Researcher: The site on the phosphohistidine phosphatase SixA poses a mixed chemical problem: a strand edge needs hydrogen-bond partners, the greasy side chains around it need cover, and charged arginines lie close by. We start from a 66-residue minibinder.

Target: MVGAAMLYLVRHAKAEAAPPGGDDAMRPLSREGREDTVLAGRGLRRIGVRVELVLTSPLRRARETAHLLALELKAEVRVHGALAPGTPAEELVQSLVEFSGTKSLALVGHEPDMGQMASFLLLGDAARLQMPFKSGQVAAVEVASLPPRAPGLLRWFATQQQLAIIGS

Starting binder: MKVILSSDKPVKKRRERYRELLEKIIAYAAENGDVFVKIARSEEEAKKFKEIFKKLNGGEDVIVID

Predicted structure:
């Protein structure tokens, strides 16, 4: 499969609630969210996930998720502004043009963005599939090129708990 | 471990059947909580993953959707 790439869509792990008046963008992962993310990263390795680059939303909970996964996967992390909440799926896909040579890429973001991105990648429209991500959930989507020019194939979709069991 | 194992081989030729399969799989996953959904490309891959998941799970909670 020359030119094919794997995209791993990740919703950030469980985060602490913001204190009253606190800055939502600075919410950290909970203790449990951090621990589960380490185990999930090991689980990803054990099922053969290889990632060259982890792109993350600038929000703290996404950055922390990305760094913990990248530590286990021995991957580079970069902040990618299009992963901030609210970017339409088509715009996010187009923003991946600068990574067109990459064979394996993880995207750490938020709901509903990750579900809308999955629907767009699989069916060509952000609204055709209701595919909500739980905290830390990962979808693996195979695409023929990056950025995709045609709908991709869902390879697996796994809750963080199931990945953590594999990584235990 | 709760695993939903499926294949896209029978539906590759028809995009709308693929959508219907995906909706069915995602609905089952939502109803069953923490799951691992695997969509196999071939019978060989499906057999390989069944063996892996059986070892991890003791052979339980593998749901096959066609």
């Amino acid at each position: 499969m020359v030119g094919a790439a794997m995209l791993y869509l990740v919703r950030h792990a469980k985060a602490e609630a913001a204190p009253p008046g606190g800055d939502d963008a600075m919410r950290p992962l909970s203790r449990e969210g951090r621990e589960d993310t380490v185990l999930a990263g090991r689980g990803l390795r054990r099922i053969g996930v290889r990632v060259e680059l982890v792109l993350t939303s600038p929000l703290r909970r996404a950055r922390e998720t990305a760094h913990l996964l990248a530590l286990e996967l021995k991957a580079e992390v970069r902040v990618h502004g299009a992963l901030a909440p609210g970017t339409p799926a088509e715009e996010l896909v187009q923003s991946l043009v600068e990574f067109s040579g990459t064979k394996s890429l993880a995207l750490v973001g938020h709901e509903p963005d990750m579900g809308q991105m999955a629907s767009f990648l699989l069916l060509g429209d952000a609204a055709r599939l209701q595919m909500p991500f739980k905290s830390g959930q990962v979808a693996a989507v195979e695409v023929a090129s990056l950025p995709p020019r045609a709908p991709g194939l869902l390879r697996w979709f796994a809750t963080q708990q199931q990945l953590a069991i594999i990584g235990s | 471990m709760k695993v939903i194992l499926s294949s896209d081989k029978p539906v590759k030729k028809r995009r709308e059947r693929y959508r219907e399969l995906l909706e069915k799989i995602i609905a089952y996953a939502a109803e069953n909580g923490d799951v691992f959904v695997k969509i196999a490309r071939s019978e060989e891959e499906a057999k390989k993953f069944k063996e892996i998941f059986k070892k991890l799970n003791g052979g339980e909670d593998v749901i096959v959707i066609d």

Modeller: Every structure and binding outcome here is computed by prediction, and none is measured. The binder's second strand pairs with the target's strand around R155 and F157, while its second helix lies across neighbouring leucines.

Researcher: Is binding diminished in the I26M+S42D+N57G mutant?

Modeller: No, it is predicted to be enhanced, and this becomes the running best. In the second helix, M26 rests against target M131 and F157, as isoleucine did. Loop position 42 and third-helix position 57 make no lasting target contact before or after, though binder L56 now reaches target I166. No single change can take the credit.

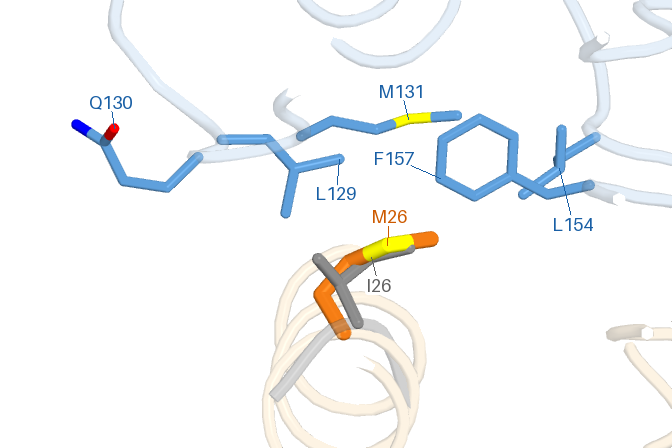
I26M near target M131 and F157, with the old side chain gray, the new one orange and target residues blue. Throughout, dashed lines are the polar contacts of just the one model drawn; the description keeps to bonds found in a majority of the models.

Researcher: Does R19M+L22K+L56E hurt binding?

Modeller: Yes, badly, in the prediction, and no reliable complex emerges. Binder R19 lay against target L123 and R128, L22 against L122, L129 and L154, and L56 against I166. Putting charges in place of two leucines on greasy surfaces is probably costly, but the three effects cannot be separated.

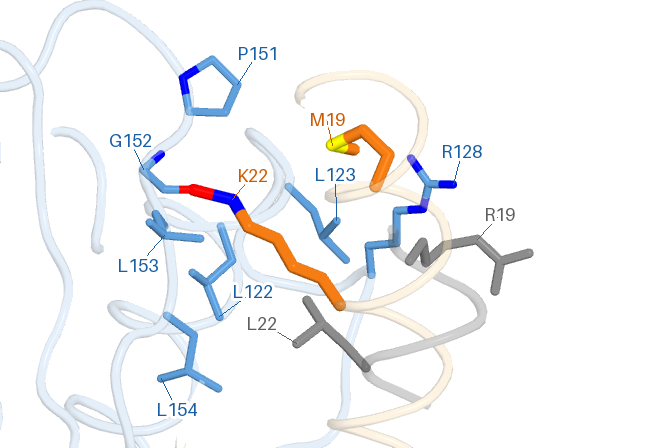
L22K and R19M near target L122, L123, R128 and L154.

Researcher: Would V35R help or hurt the interaction?

Modeller: It is predicted to hurt greatly. V35, in the loop before the binder's second strand, made a backbone hydrogen bond with target T159. Arginine only grazes target F157 and Q162, the binder shifts, and its M1 leaves target Q162, I165 and I166. New salt bridges elsewhere do not compensate. Valine's preference for an extended backbone may help hold the pairing.

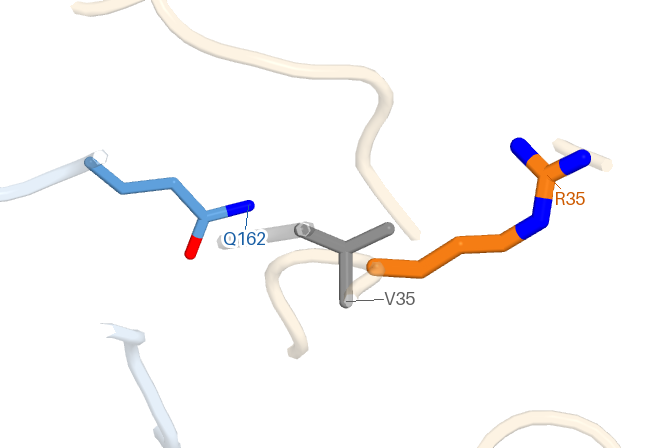
V35R near target Q162.

Researcher: Does R15L enhance binding?

Modeller: No, it sharply reduces predicted binding. Leucine in this second-helix position still touches target P151, as arginine did, but binder M1 loses target I166 and K12 loses L153. The local contacts do not explain so large a drop.

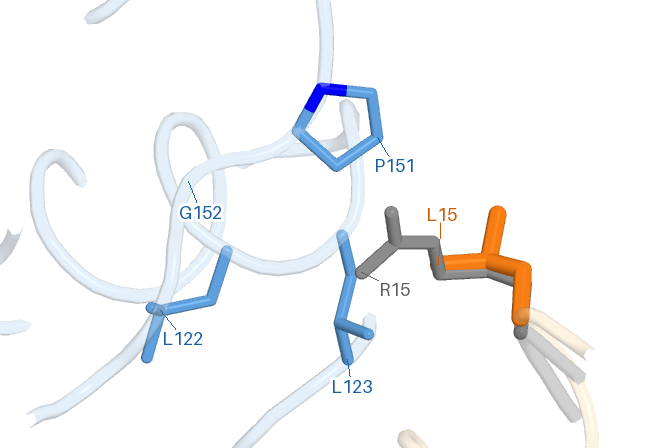
R15L near target P151 and G152.

Researcher: In which direction does F49W push binding?

Modeller: Upward, by prediction, so W49 joins the running best. Phenylalanine in the binder's third helix had no persistent target contact, whereas tryptophan reaches target I47. The larger ring plausibly spans a gap and covers more hydrophobic surface. Binder L22 also gains target L123, although M1 and F53 give up some contacts.

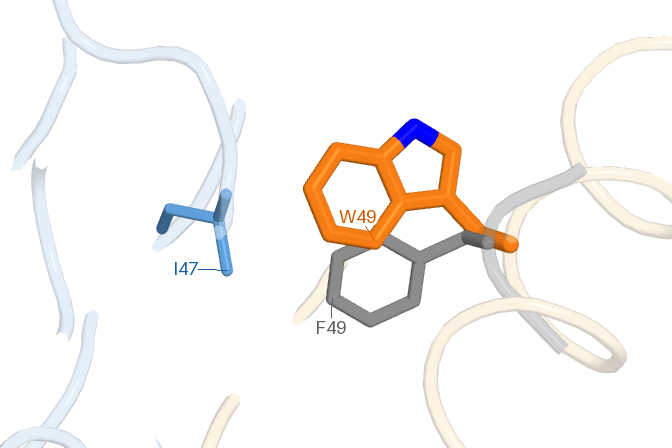
F49W beside target I47.

Researcher: Does R19E do anything to binding at all?

Modeller: Yes, it is predicted to weaken it. Arginine in the second helix lay against target L123 and R128. Glutamate keeps L123 and forms a salt bridge with R128, which looks attractive, but binder E16 loses its own bridge to that arginine and L22 loses L123. The new charge pair may merely replace an existing one.

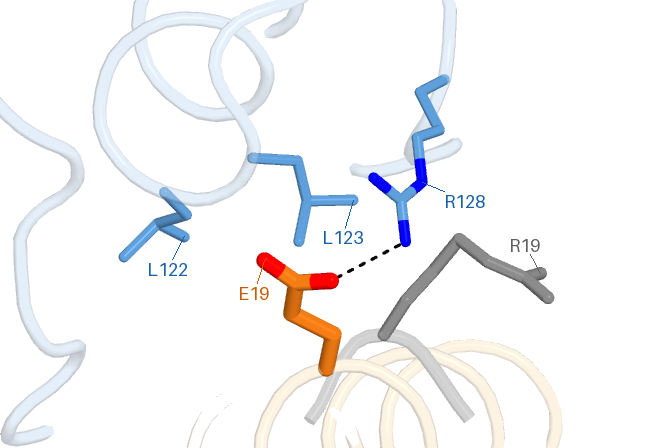
R19E near target L123 and R128.

Researcher: Is binding diminished in Y18W+M26V+F36N?

Modeller: Yes, predicted binding is greatly diminished, with no dependable placement of the binder. Y18 touched target L153 and hydrogen-bonded to the L154 backbone, while M26 covered M131 and F157. F36, on the pairing strand, nestled among target I47, W156, A158, Q162 and I166. Small, polar asparagine seems a poor filler for that hollow, though the other changes could share the blame.

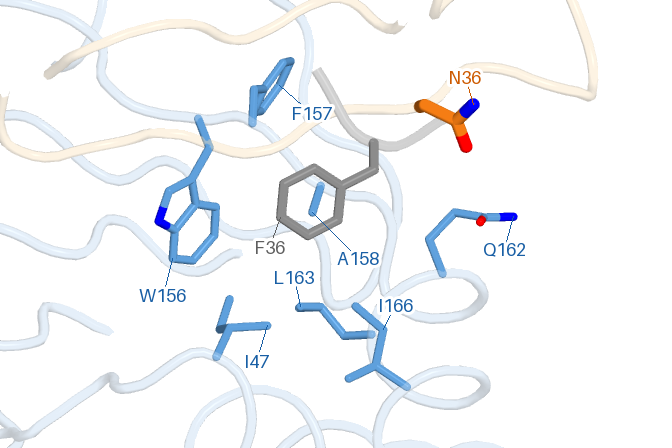
F36N, laid onto the earlier design's pose, among target I47, W156, A158 and I166.

Researcher: Does Y18Q hurt binding?

Modeller: Yes, the prediction is weaker binding. Glutamine hydrogen-bonds to the backbone of target L122 and G152, but gives up tyrosine's bond to L154 and its contact with L153. The binder's E16 salt bridge goes too. This helix position seems to benefit from a ring that covers leucine while delivering a hydroxyl to the strand.

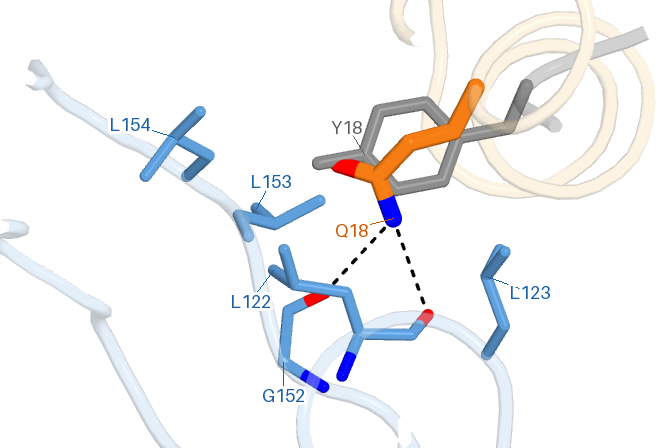
Y18Q near target L122, G152, L153 and L154.

Researcher: Would D8S+Y18N+I39A help or hurt?

Modeller: Hurt, and severely: the prediction finds no convincing complex. The binder's loop residue D8 formed a salt bridge with target R155, Y18 engaged L153 and L154, and strand residue I39 leaned on L154 while pairing with the R155 backbone. All three replacements are smaller, and together they probably strip away too much charge pairing and hydrophobic cover.

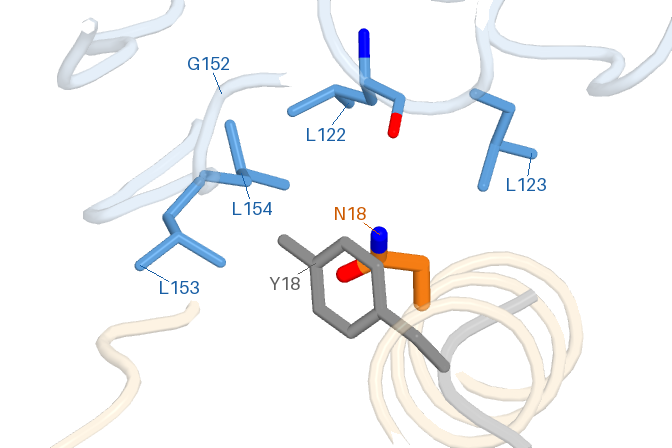
Y18N, laid onto the earlier design's pose, near target L153 and L154.

Researcher: Does V37I enhance binding?

Modeller: No, predicted binding is essentially unaltered, so the running best keeps valine. Both residues pair with the backbone of target F157 and lie against its side chain. Both are beta-branched and suit a strand, and the extra carbon apparently adds little.

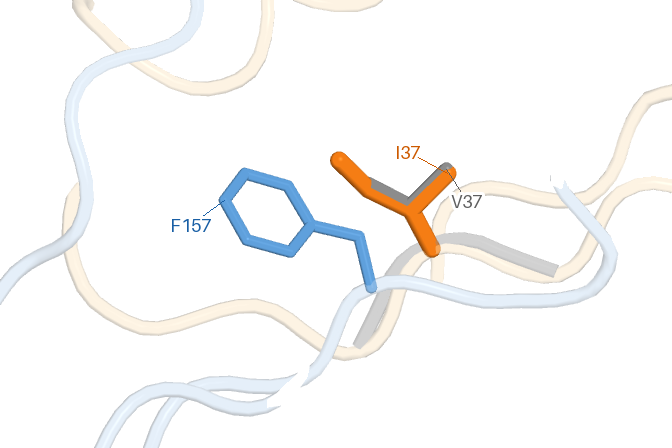
V37I beside target F157.

Researcher: In which direction does L22M push binding?

Modeller: Steeply downward, in the prediction. From the second helix, leucine touched target L122, L123, L129 and L154, while methionine retains only L154. Binder M26 picks up L129, but E16 and D34 lose contacts. Greasiness alone seems insufficient here, and leucine's branched shape probably fits the cluster better.

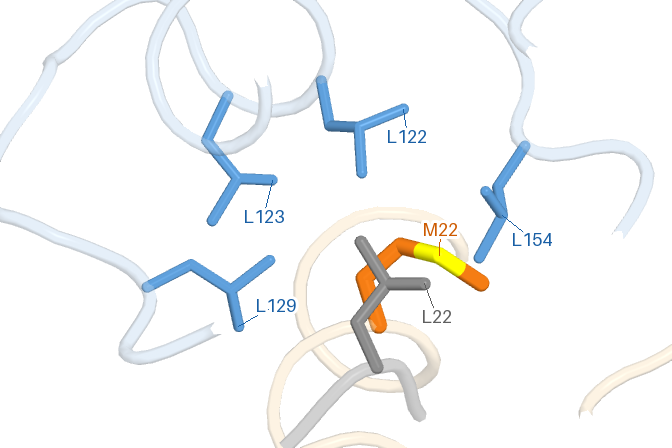
L22M among target L122, L123, L129 and L154.

Researcher: Does K38M do anything to binding?

Modeller: Yes, it weakens predicted binding. Lysine on the pairing strand only brushed target R155 and W156, and methionine settles against W156. However, hydrogen bonds from binder K2 and D34 to target Q162 disappear, as does the V35 backbone bond to T159. The added hydrophobic contact may come at the expense of that polar network.

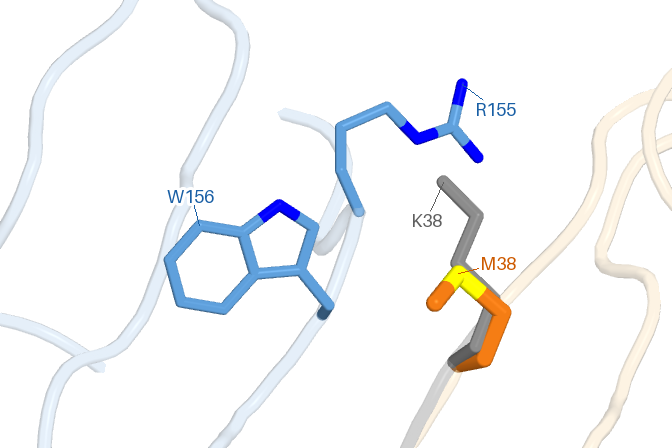
K38M near target R155 and W156.

Researcher: Is binding diminished in the D34H mutant?

Modeller: Yes, drastically so in the prediction, which cannot place the binder reliably. From its loop, D34 hydrogen-bonded to target T159 and Q162 and touched Q161. A small carboxylate likely suits this spot at the start of a target helix, where histidine would be bulkier and lack the negative charge.

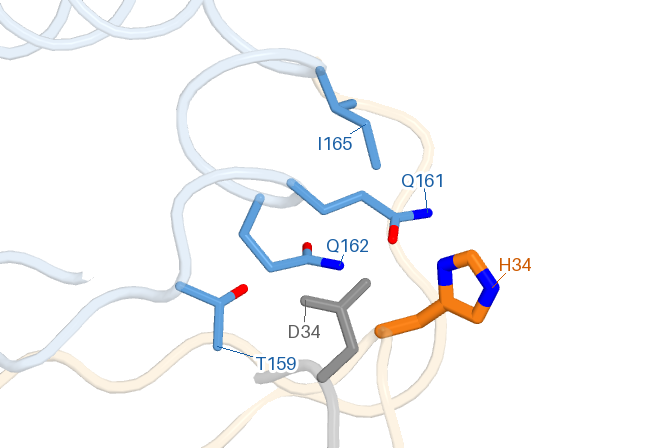
D34H, laid onto the earlier design's pose, near target T159, Q161 and Q162.

Researcher: Does V35N hurt binding?

Modeller: Yes, heavily, by prediction, with no trustworthy bound arrangement. Valine's bond to target T159 used only backbone atoms, which asparagine also has. Since arginine fared poorly too, I infer that valine helps shape the binder's own loop for pairing.

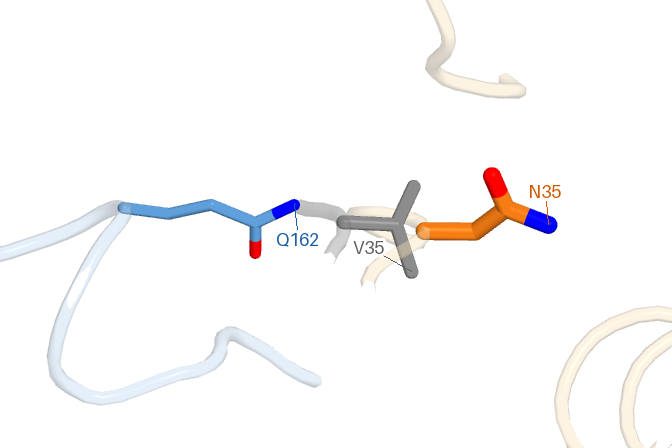
V35N near target Q162.

Researcher: Would L22P help or hurt?

Modeller: It is expected to hurt a great deal, and no credible complex forms. Proline lacks leucine's reach into target L122, L123, L129 and L154. It also has no backbone amide hydrogen, so it may disrupt the binder's helix.

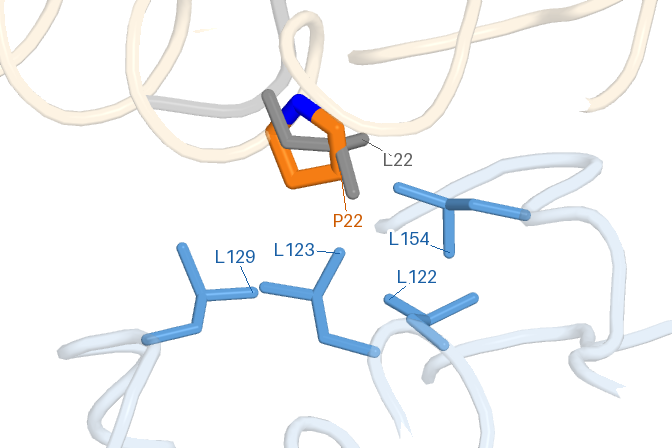
L22P among target L122, L123, L129 and L154.

Researcher: Does R14S enhance binding?

Modeller: Yes, it enhances predicted binding and enters the running best. Neither residue holds a target contact from this position just before the second helix. Nearby, binder V11 replaces K12 against target L153, and R15 gains a hydrogen bond to the L122 backbone. Binder M1 regains target Q162, while L22 loses L123 and L154. The benefit looks indirect, perhaps from the loop settling differently.

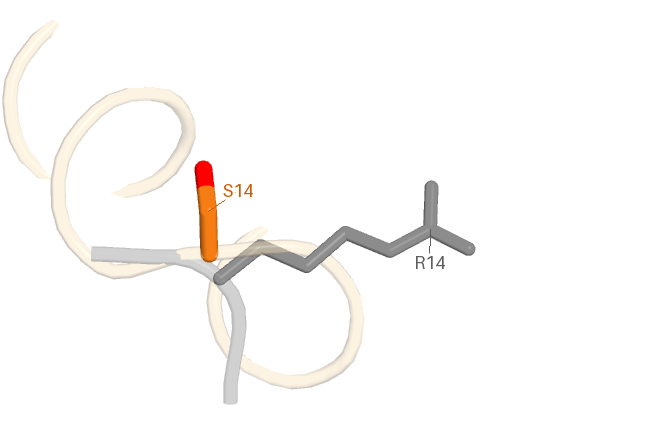
R14S, with no target residue close enough to be drawn.

Researcher: Which design comes out best overall?

Modeller: The one carrying R14S+I26M+S42D+F49W+N57G. It is predicted to bind far better than the start, with a confidently modelled interface.

Final binder: MKVILSSDKPVKKSRERYRELLEKIMAYAAENGDVFVKIARDEEEAKKWKEIFKKLGGGEDVIVID

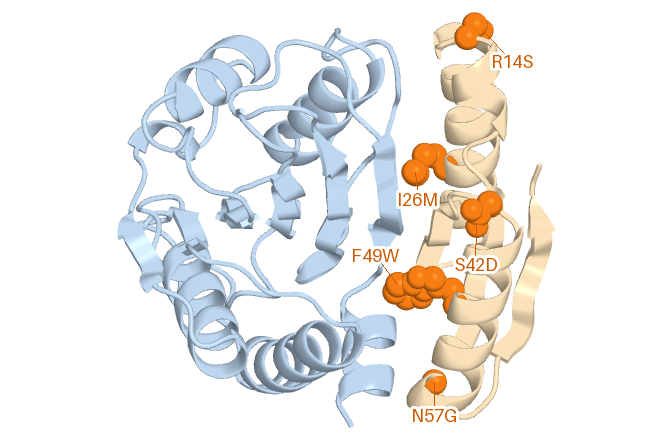
The final complex, with the target pale blue, the binder pale orange and side chains that differ from the start as orange spheres.

Researcher: What does this target want from a binder?

Modeller: The predictions favor backbone pairing from binder positions 35, 37 and 39 to target T159, F157 and R155. That goes with valine at 35, valine or isoleucine at 37, and aspartate at 34 for target T159 and Q162.

Around the strand, they favor leucine at binder 22 for the target's leucine cluster, tyrosine at 18 for L153 and the L154 backbone, and tryptophan at 49 for I47 and W156. The best design also keeps F36 in its hydrophobic hollow, M26 and I39 as greasy cover, and salt bridges from D8, E16 and R41 to target R155, R128 and E142, though none of these was changed alone.

At the margins, the predictions prefer arginine at 15 and 19, lysine at 38 and serine at 14. They argue against polar replacements at 35, swapping out the leucine at 22, and adding a salt bridge or greasy contact that displaces bonds already in place.